# Tuning a minibinder against a Thermomonospora anti-sigma factor antagonist

The target is an anti-sigma factor antagonist from Thermomonospora: MLMRHENLSEVVVEDIVVDMVVVDSEHYAVVLLCGEIDSYTGPGLRSRLLELAEGAGRPLVLDMSGVSFCDGSALRMLTAIRRQCAERGVALAIVGLRPFLTNLFQAFGVHEHIPLCTALDEALWRLLPPSDDDVHAWLEARDQAG

The starting binder is: MSVKEIIESFKEDLRKEGVSEETVNEFEEEVLEMIANGVSDAEIIRLMWLLDMIITDLNRAANQ

The two are predicted to dock like this:
């Protein structure tokens, strides 16, 4: 059950649109990518993702479950985003890759630098440090609700 | 609250949010497997906290 997003960033080449939707949370940001990432769409996506990574003070998750095709432009985009995230101390992960793309990304070594996770919860488990204060506050709220 | 009590309370929260009974059962099976494998109560509680945060964000986005 993937998040629905209200903020769309449009990258358009003719009638091909790669949707980029951002869900901001206090603790993380999720970017949902849909469509094809190639030489026509990749540079625009790269620019938008770099802007998000520059401003992010929290983990960034790329949900690629809606991505049907990737070529070398996608790999260049991911390399640039990983570098920017590393420079800013922003943790980065990818979720939802279709099996063919998982194999492709592993063959090109993407997993060595960016965690490839099945779902958002797995990614956040890896990217968010434990916060005893937040967990205790959550537990207190549950006790009071009872 | 014991971890068991927290698990039962969280299952009810999932049901209130419209999560199917099949999905609630899958969650519980995963947690029971974690317990059997020696995962600490603190880690199990952290998992529920993360899932609650995700579900809350999804519901907020759906209502926007």
């Amino acid at each position: 059950m993937l998040m629905r997003h209200e903020n769309l960033s449009e990258v358009v080449v003719e009638d091909i649109v790669v949707d980029m939707v951002v869900v901001d949370s206090e603790h993380y940001a999720v970017v949902l990518l849909c469509g094809e990432i190639d030489s026509y769409t990749g540079p625009g996506l790269r620019s938008r993702l770099l802007e998000l990574a520059e401003g992010a003070g929290r983990p960034l998750v790329l949900d690629m479950s809606g991505v049907s095709f990737c070529d070398g432009s996608a790999l260049r985009m991911l390399t640039a985003i990983r570098r920017q995230c590393a420079e800013r101390g922003v943790a980065l992960a990818i979720v939802g890759l279709r099996p063919f793309l998982t194999n492709l990304f592993q063959a090109f070594g993407v997993h060595e630098h960016i965690p490839l996770c099945t779902a958002l919860d797995e990614a956040l488990w890896r990217l968010l440090p434990p916060s005893d204060d937040d967990v205790h506050a959550w537990l207190e709220a549950r006790d009071q609700a009872g | 609250m014991s971890v068991k009590e927290i698990i039962e309370s969280f299952k009810e929260d999932l049901r209130k949010e419209g999560v199917s009974e099949e999905t609630v059962n899958e969650f519980e099976e995963e947690v029971l497997e974690m317990i059997a494998n020696g995962v600490s109560d603190a880690e199990i509680i952290r998992l529920m906290w993360l899932l609650d945060m995700i579900i809350t964000d999804l519901n907020r986005a759906a209502n926007q």

All structures, and every gain, loss or neutral effect described here, are computed rather than measured.

## 1. What do Phe10 to Val and Leu47 to Tyr do?

Phe10, in the binder's first helix, rests against target Trp138. Leu47, in its third helix, only grazes target Trp125.

Result: The mutant ranks far higher and becomes the parent sequence, the base for further mutations. Val10 touches target Trp138 and Arg142, while Tyr47 lies against target Trp125 and hydrogen-bonds to Asp121. Tyrosine's ring and hydroxyl plausibly suit this aromatic and acidic pair, though either mutation could explain the gain.

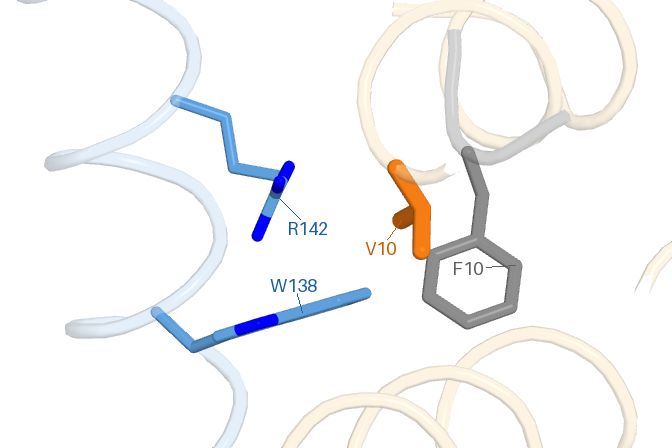
Phe10 to Val beside target Trp138 and Arg142, with the old side chain gray, the new one orange and target residues blue. Only one of the repeated predictions is pictured each time, with dashes for its possible hydrogen bonds; the text counts only contacts that most of the models share.

## 2. How do Trp49 to Ile and Ala61 to Tyr fare?

Both sit in the third helix, where Trp49 contacts target Asp134, Val135 and Trp138, and Ala61 meets target Val23.

Result: The pair is predicted to be advantageous and is carried forward. Ile49 touches target Pro130, Val135 and Trp138, and Tyr61 spans target Val21 and Val23. Less bulk at 49, wider nonpolar coverage at 61, or both may help.

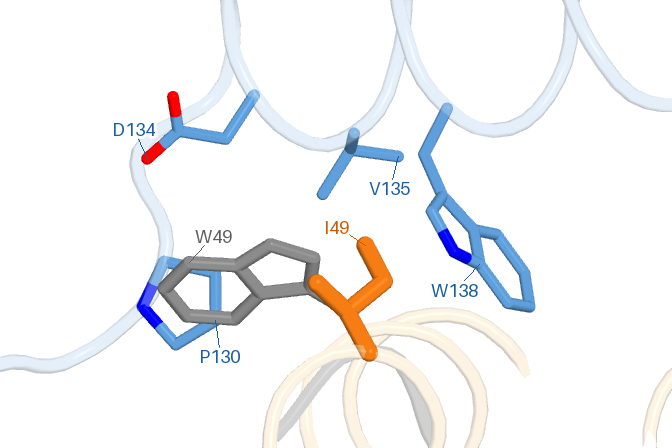
Trp49 to Ile with target Pro130, Asp134, Val135 and Trp138.

## 3. What follows from Val10 to Asp?

The binder's Val10 leans on target Trp138.

Result: This mutant ranks lower. Asp10 forms a salt bridge with target Arg142, but binder Asp52 loses its own. The mutation seems to trade one bridge for another while placing a charge against an aromatic ring.

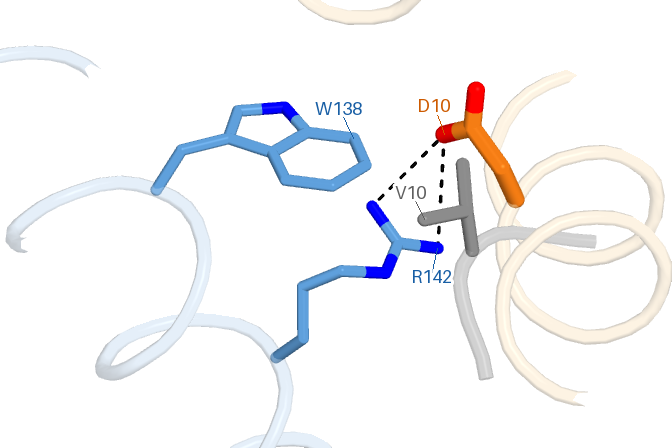
Val10 to Asp with target Trp138 and Arg142.

## 4. What about Ile45 to Phe with Leu50 to Asp?

In the third helix, Ile45 touches target Trp138 and Leu139, and Leu50 touches target Asp121, Leu124 and Trp125.

Result: The mutant ranks far lower and cannot be placed reliably on the target. Burying a charge at 50 is a likely cause, though the bulkier Phe45 may contribute.

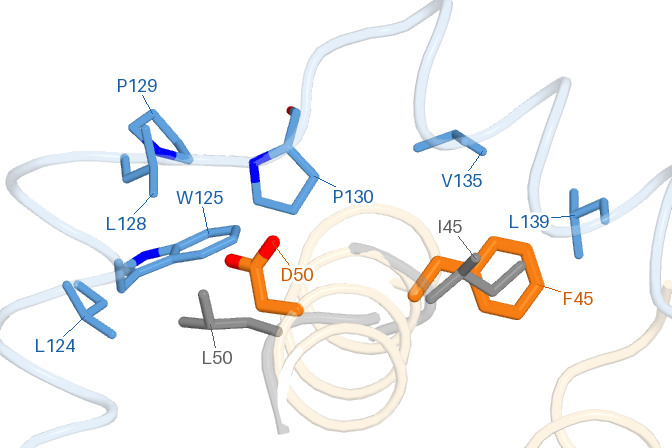
Leu50 to Asp and Ile45 to Phe, overlaid on the parent's pose, near target Leu124, Trp125, Val135 and Leu139.

## 5. Where do Ser9 to Asp and Leu51 to His rank?

Ser9, in the first helix, hydrogen-bonds to target Arg142. Leu51, in the third, lies against target Asp121.

Result: They rank far below the parent sequence. Asp9 makes a salt bridge with Arg142 and His51 hydrogen-bonds to Asp121, but binder Tyr47 and Tyr61 lose target Trp125 and Val21, respectively. The polar links may not repay that lost packing.

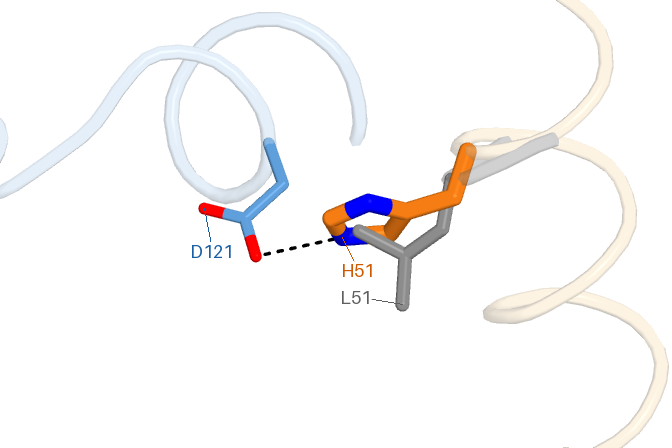
Leu51 to His beside target Asp121.

## 6. What happens with Asp57 to Tyr and Tyr61 to Arg?

Near the third helix's end, Asp57 hydrogen-bonds to target Ser25 and Tyr28, while Tyr61 covers target Val21 and Val23.

Result: The pair is predicted to be very damaging. The binder shifts, bringing Tyr57 against target Val23, Val30 and Leu120, and Arg61 into a salt bridge with target Asp63. These contacts apparently cannot replace the original ones.

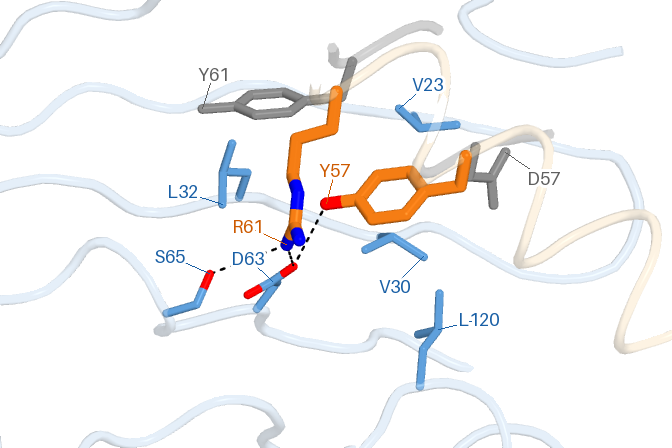
Asp57 to Tyr and Tyr61 to Arg, with the parent overlaid on the new pose, near target Val23, Val30, Asp63 and Leu120.

## 7. Do Arg46 to Met and Tyr47 to His matter?

Arg46, in the third helix, lies along target Trp125, Pro130 and Val135, bonding to the Pro130 backbone and pairing with Asp132. Tyr47 engages target Asp121 and Trp125.

Result: The mutations are predicted to be tolerated, ranking about level, and the parent sequence stays. Met46 keeps arginine's three packing partners and His47 keeps Trp125, but the polar bonds go. Packing may matter most here.

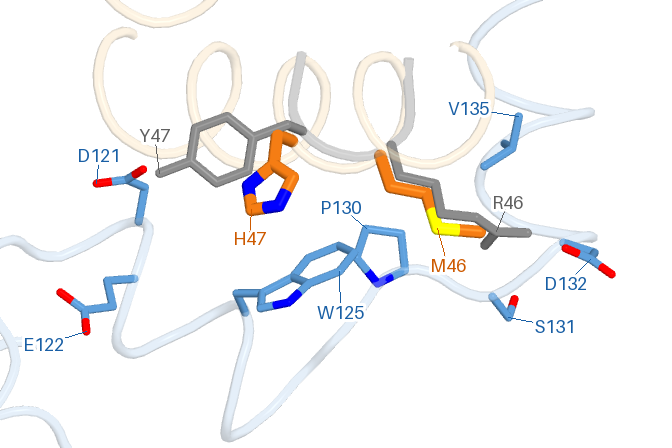
Arg46 to Met and Tyr47 to His with target Asp121, Trp125, Pro130 and Asp132.

## 8. What does Leu50 to Lys do?

Binder Leu50 sits against target Asp121, Leu124 and Trp125.

Result: This single mutation ranks far lower, with no dependable model of the complex. Despite the nearby aspartate, the site probably needs a nonpolar side chain, since stripping water from a charge is costly.

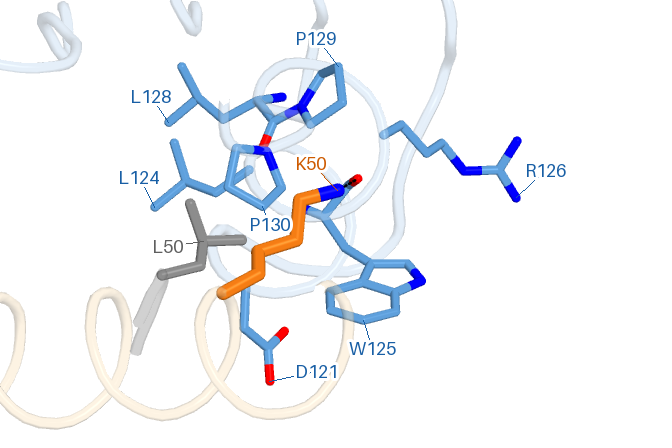
Leu50 to Lys with target Asp121, Leu124, Trp125 and Pro130.

## 9. How do Met1 to Asn and Ile54 to Gly fare?

Met1, at the binder's tip, just brushes target Asp143. Ile54, in the third helix, contacts target Leu120, Asp121 and Leu124.

Result: The mutant ranks far lower, and its placement is uncertain. Glycine removes a hydrophobic side chain and tends to destabilize helices, making it the likelier cause, though it is not tested alone.

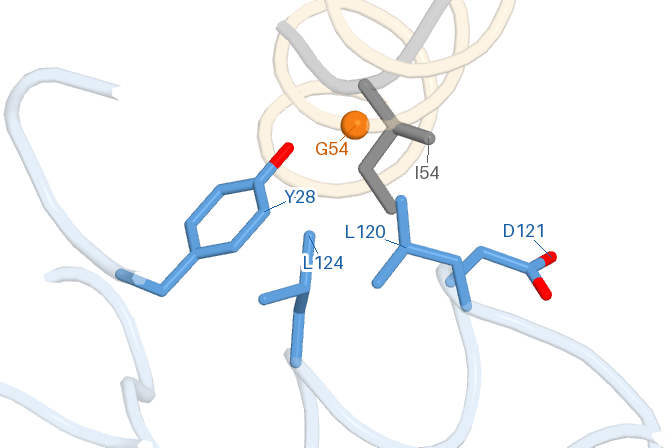
Ile54 to Gly with target Tyr28, Leu120, Asp121 and Leu124.

## 10. What about Val10 to Met with Leu51 to Lys?

Val10 contacts target Trp138, and Leu51 contacts target Asp121.

Result: Together they are predicted to be highly damaging. Met10 retains Trp138 and Lys51 forms a salt bridge with Asp121, but binder Tyr47 loses its packing against target Asp121 and Trp125. As in mutant 5, a polar residue at 51 may disturb the tyrosine one turn away.

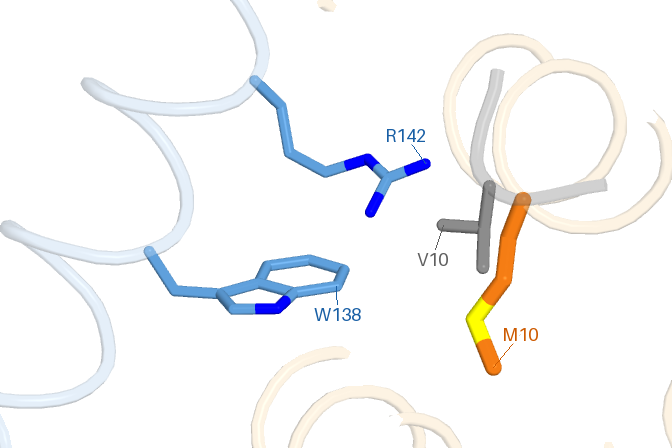
Val10 to Met with target Trp138 and Arg142.

## 11. What follows from Ile49 to Ala?

Binder Ile49 touches target Pro130, Val135 and Trp138.

Result: Alanine ranks higher and joins the parent sequence. It touches only Trp138, but binder Ile6, Met48 and Leu50 now reach target Leu139, Trp138 and Pro130, respectively. Although some other contacts are lost, a small side chain may let its neighbors settle closer.

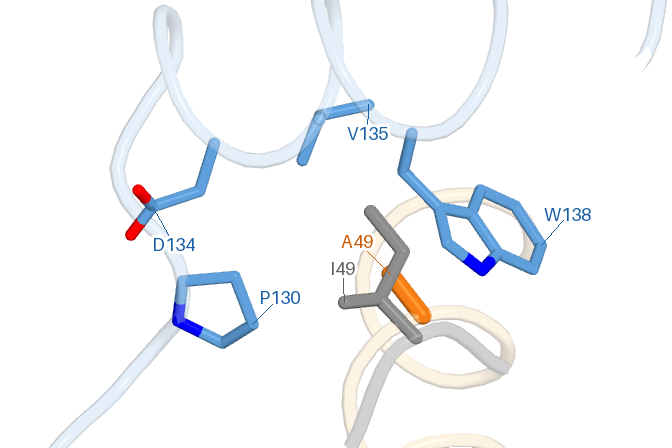
Ile49 to Ala with target Pro130, Asp134, Val135 and Trp138.

## 12. Where does Glu30 to Ile rank?

Glu30, in the binder's second helix, lies close to target Asp121.

Result: It ranks higher, and the mutation is kept. Ile30 hardly reaches Asp121, so the benefit probably comes from removing repulsion between two negative charges. Binder Asp57 also gains hydrogen bonds to target Ser25 and His27.

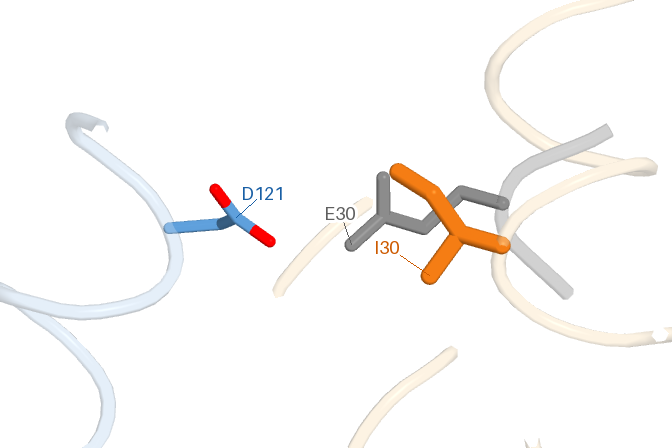
Glu30 to Ile beside target Asp121.

## 13. What does Tyr47 to Glu do?

Binder Tyr47 hydrogen-bonds to target Asp121 and rests on Trp125.

Result: The mutation is predicted to be severely damaging, leaving no trustworthy pose. Glutamate likely repels Asp121, and unlike tyrosine or histidine it offers Trp125 no ring.

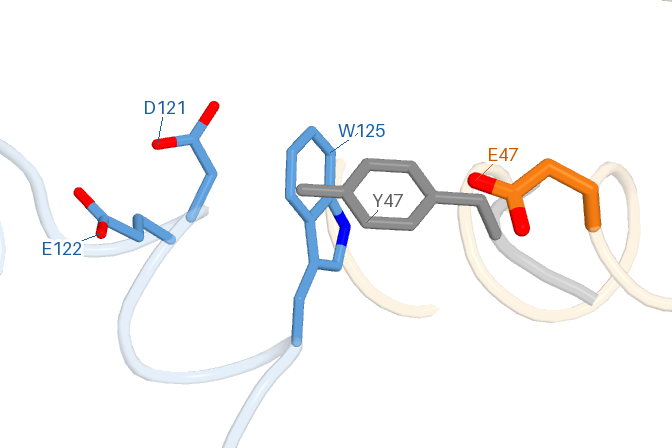
Tyr47 to Glu with target Asp121, Glu122 and Trp125.

## 14. What happens with Leu51 to Asn and Tyr61 to Met?

In the current parent sequence, Leu51 meets target Asp121 and Tyr61 meets target Val23.

Result: The mutant ranks far lower. Asn51 leaves Asp121 for target Leu2, while Met61 touches target Val23, Asp24 and Ser25. Binder Val10 and Glu43 lose target Arg142 and Trp125, respectively. Asparagine's poor fit to helices may contribute, but the two effects cannot be separated.

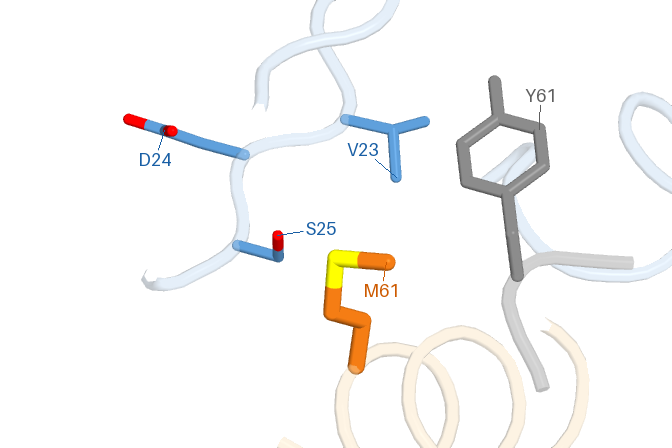
Tyr61 to Met, with the parent overlaid on the new pose, near target Val23, Asp24 and Ser25.

## 15. How does Asp57 to Pro fare?

Binder Asp57 hydrogen-bonds to target Ser25 and His27 and lies against Tyr28.

Result: Proline ranks lower. It touches only Ser25 and makes neither hydrogen bond. That loss, perhaps with strain in the helix, probably explains the drop.

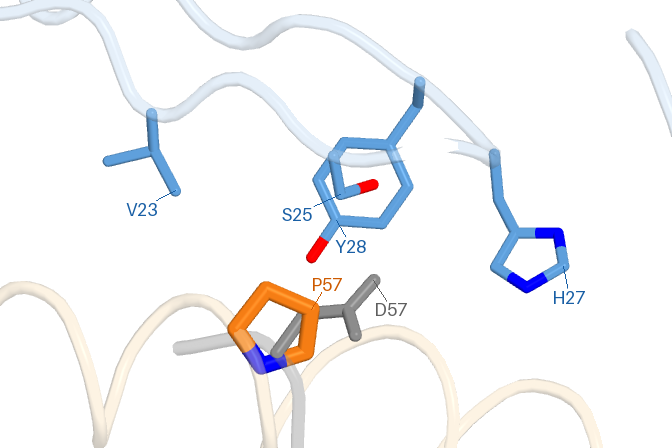
Asp57 to Pro with target Val23, Ser25, His27 and Tyr28.

## 16. What about Leu50 to Ile with Asp57 to Gly?

Leu50 nestles among target Leu124, Trp125 and Pro130, while Asp57 bonds to the target loop carrying Ser25 and His27.

Result: This pair ranks far lower, and the binder's position is unresolved. Isoleucine branches nearer the backbone and may fit poorly, while glycine cannot make aspartate's side-chain bonds. Either could be responsible.

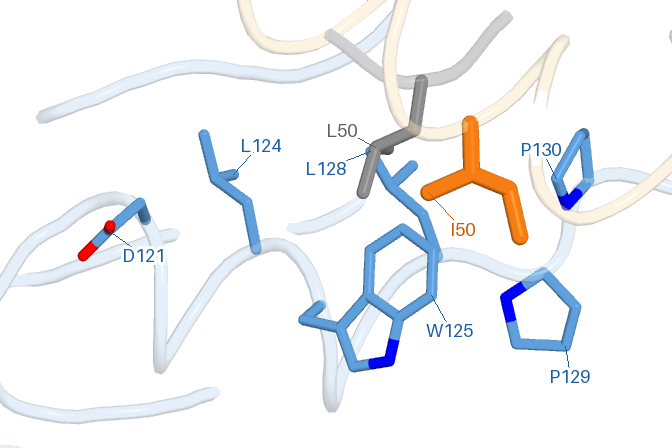
Leu50 to Ile with target Leu124, Trp125 and Pro130.

## 17. What do Arg46 to His and Leu50 to Met do?

Arg46 pairs with target Asp132 and bonds to the backbone of Pro130 and Ser131. Leu50 contacts target Leu124, Trp125 and Pro130.

Result: The combination is predicted to be very damaging. His46 hydrogen-bonds to Asp132 but loses the salt bridge and backbone bonds, while Met50 keeps leucine's partners. The binder shifts, and its Met48 loses target Trp138. Since Met46 is tolerated in mutant 7, altered shape at 50 is a plausible but unproven cause.

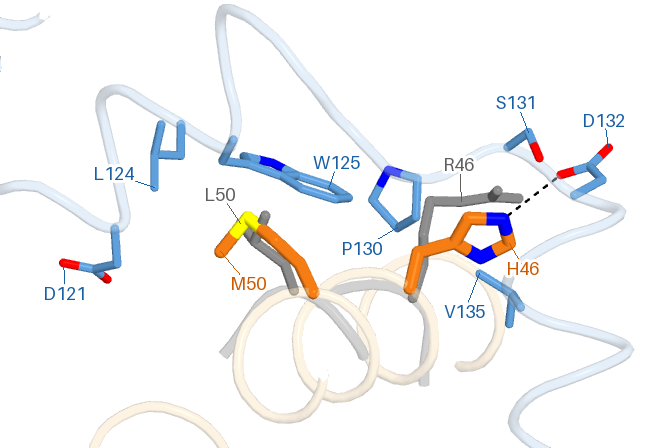
Arg46 to His and Leu50 to Met with target Leu124, Trp125, Pro130 and Asp132.

## What does this target want from a binder?

The best design is mutant 12, which ranks far above the start. It carries Phe10 to Val, Glu30 to Ile, Leu47 to Tyr, Trp49 to Ala and Ala61 to Tyr.

Its sequence is: MSVKEIIESVKEDLRKEGVSEETVNEFEEIVLEMIANGVSDAEIIRYMALLDMIITDLNRYANQ

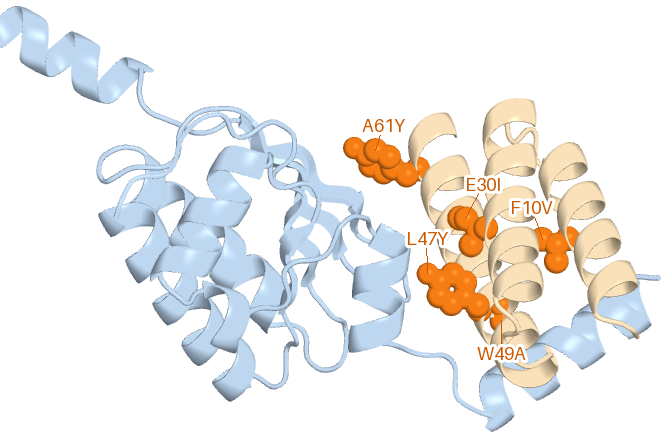
The final complex, with the target pale blue, the binder pale orange and side chains that differ from the start as orange spheres.

The predictions favor a third helix with a nonpolar core: binder Leu50, and probably Leu51 and Ile54, against the target helix spanning Leu120 to Trp125. They prefer a ring at binder position 47 beside target Trp125, a small residue at 49 beside target Trp138, and an uncharged one at 30. At the edge, binder Asp57 supplies hydrogen bonds to the target's Ser25 loop. Binder Val10 and Tyr61 appear suitable, though each arrives with another mutation.

The predictions disfavor charge at binder position 50, acids at 10 or near target Asp121, and proline at 57. Paired mutations also argue against polar residues at 51 and glycine in the third helix. A new salt bridge is no guarantee of a higher rank, especially when packing is lost.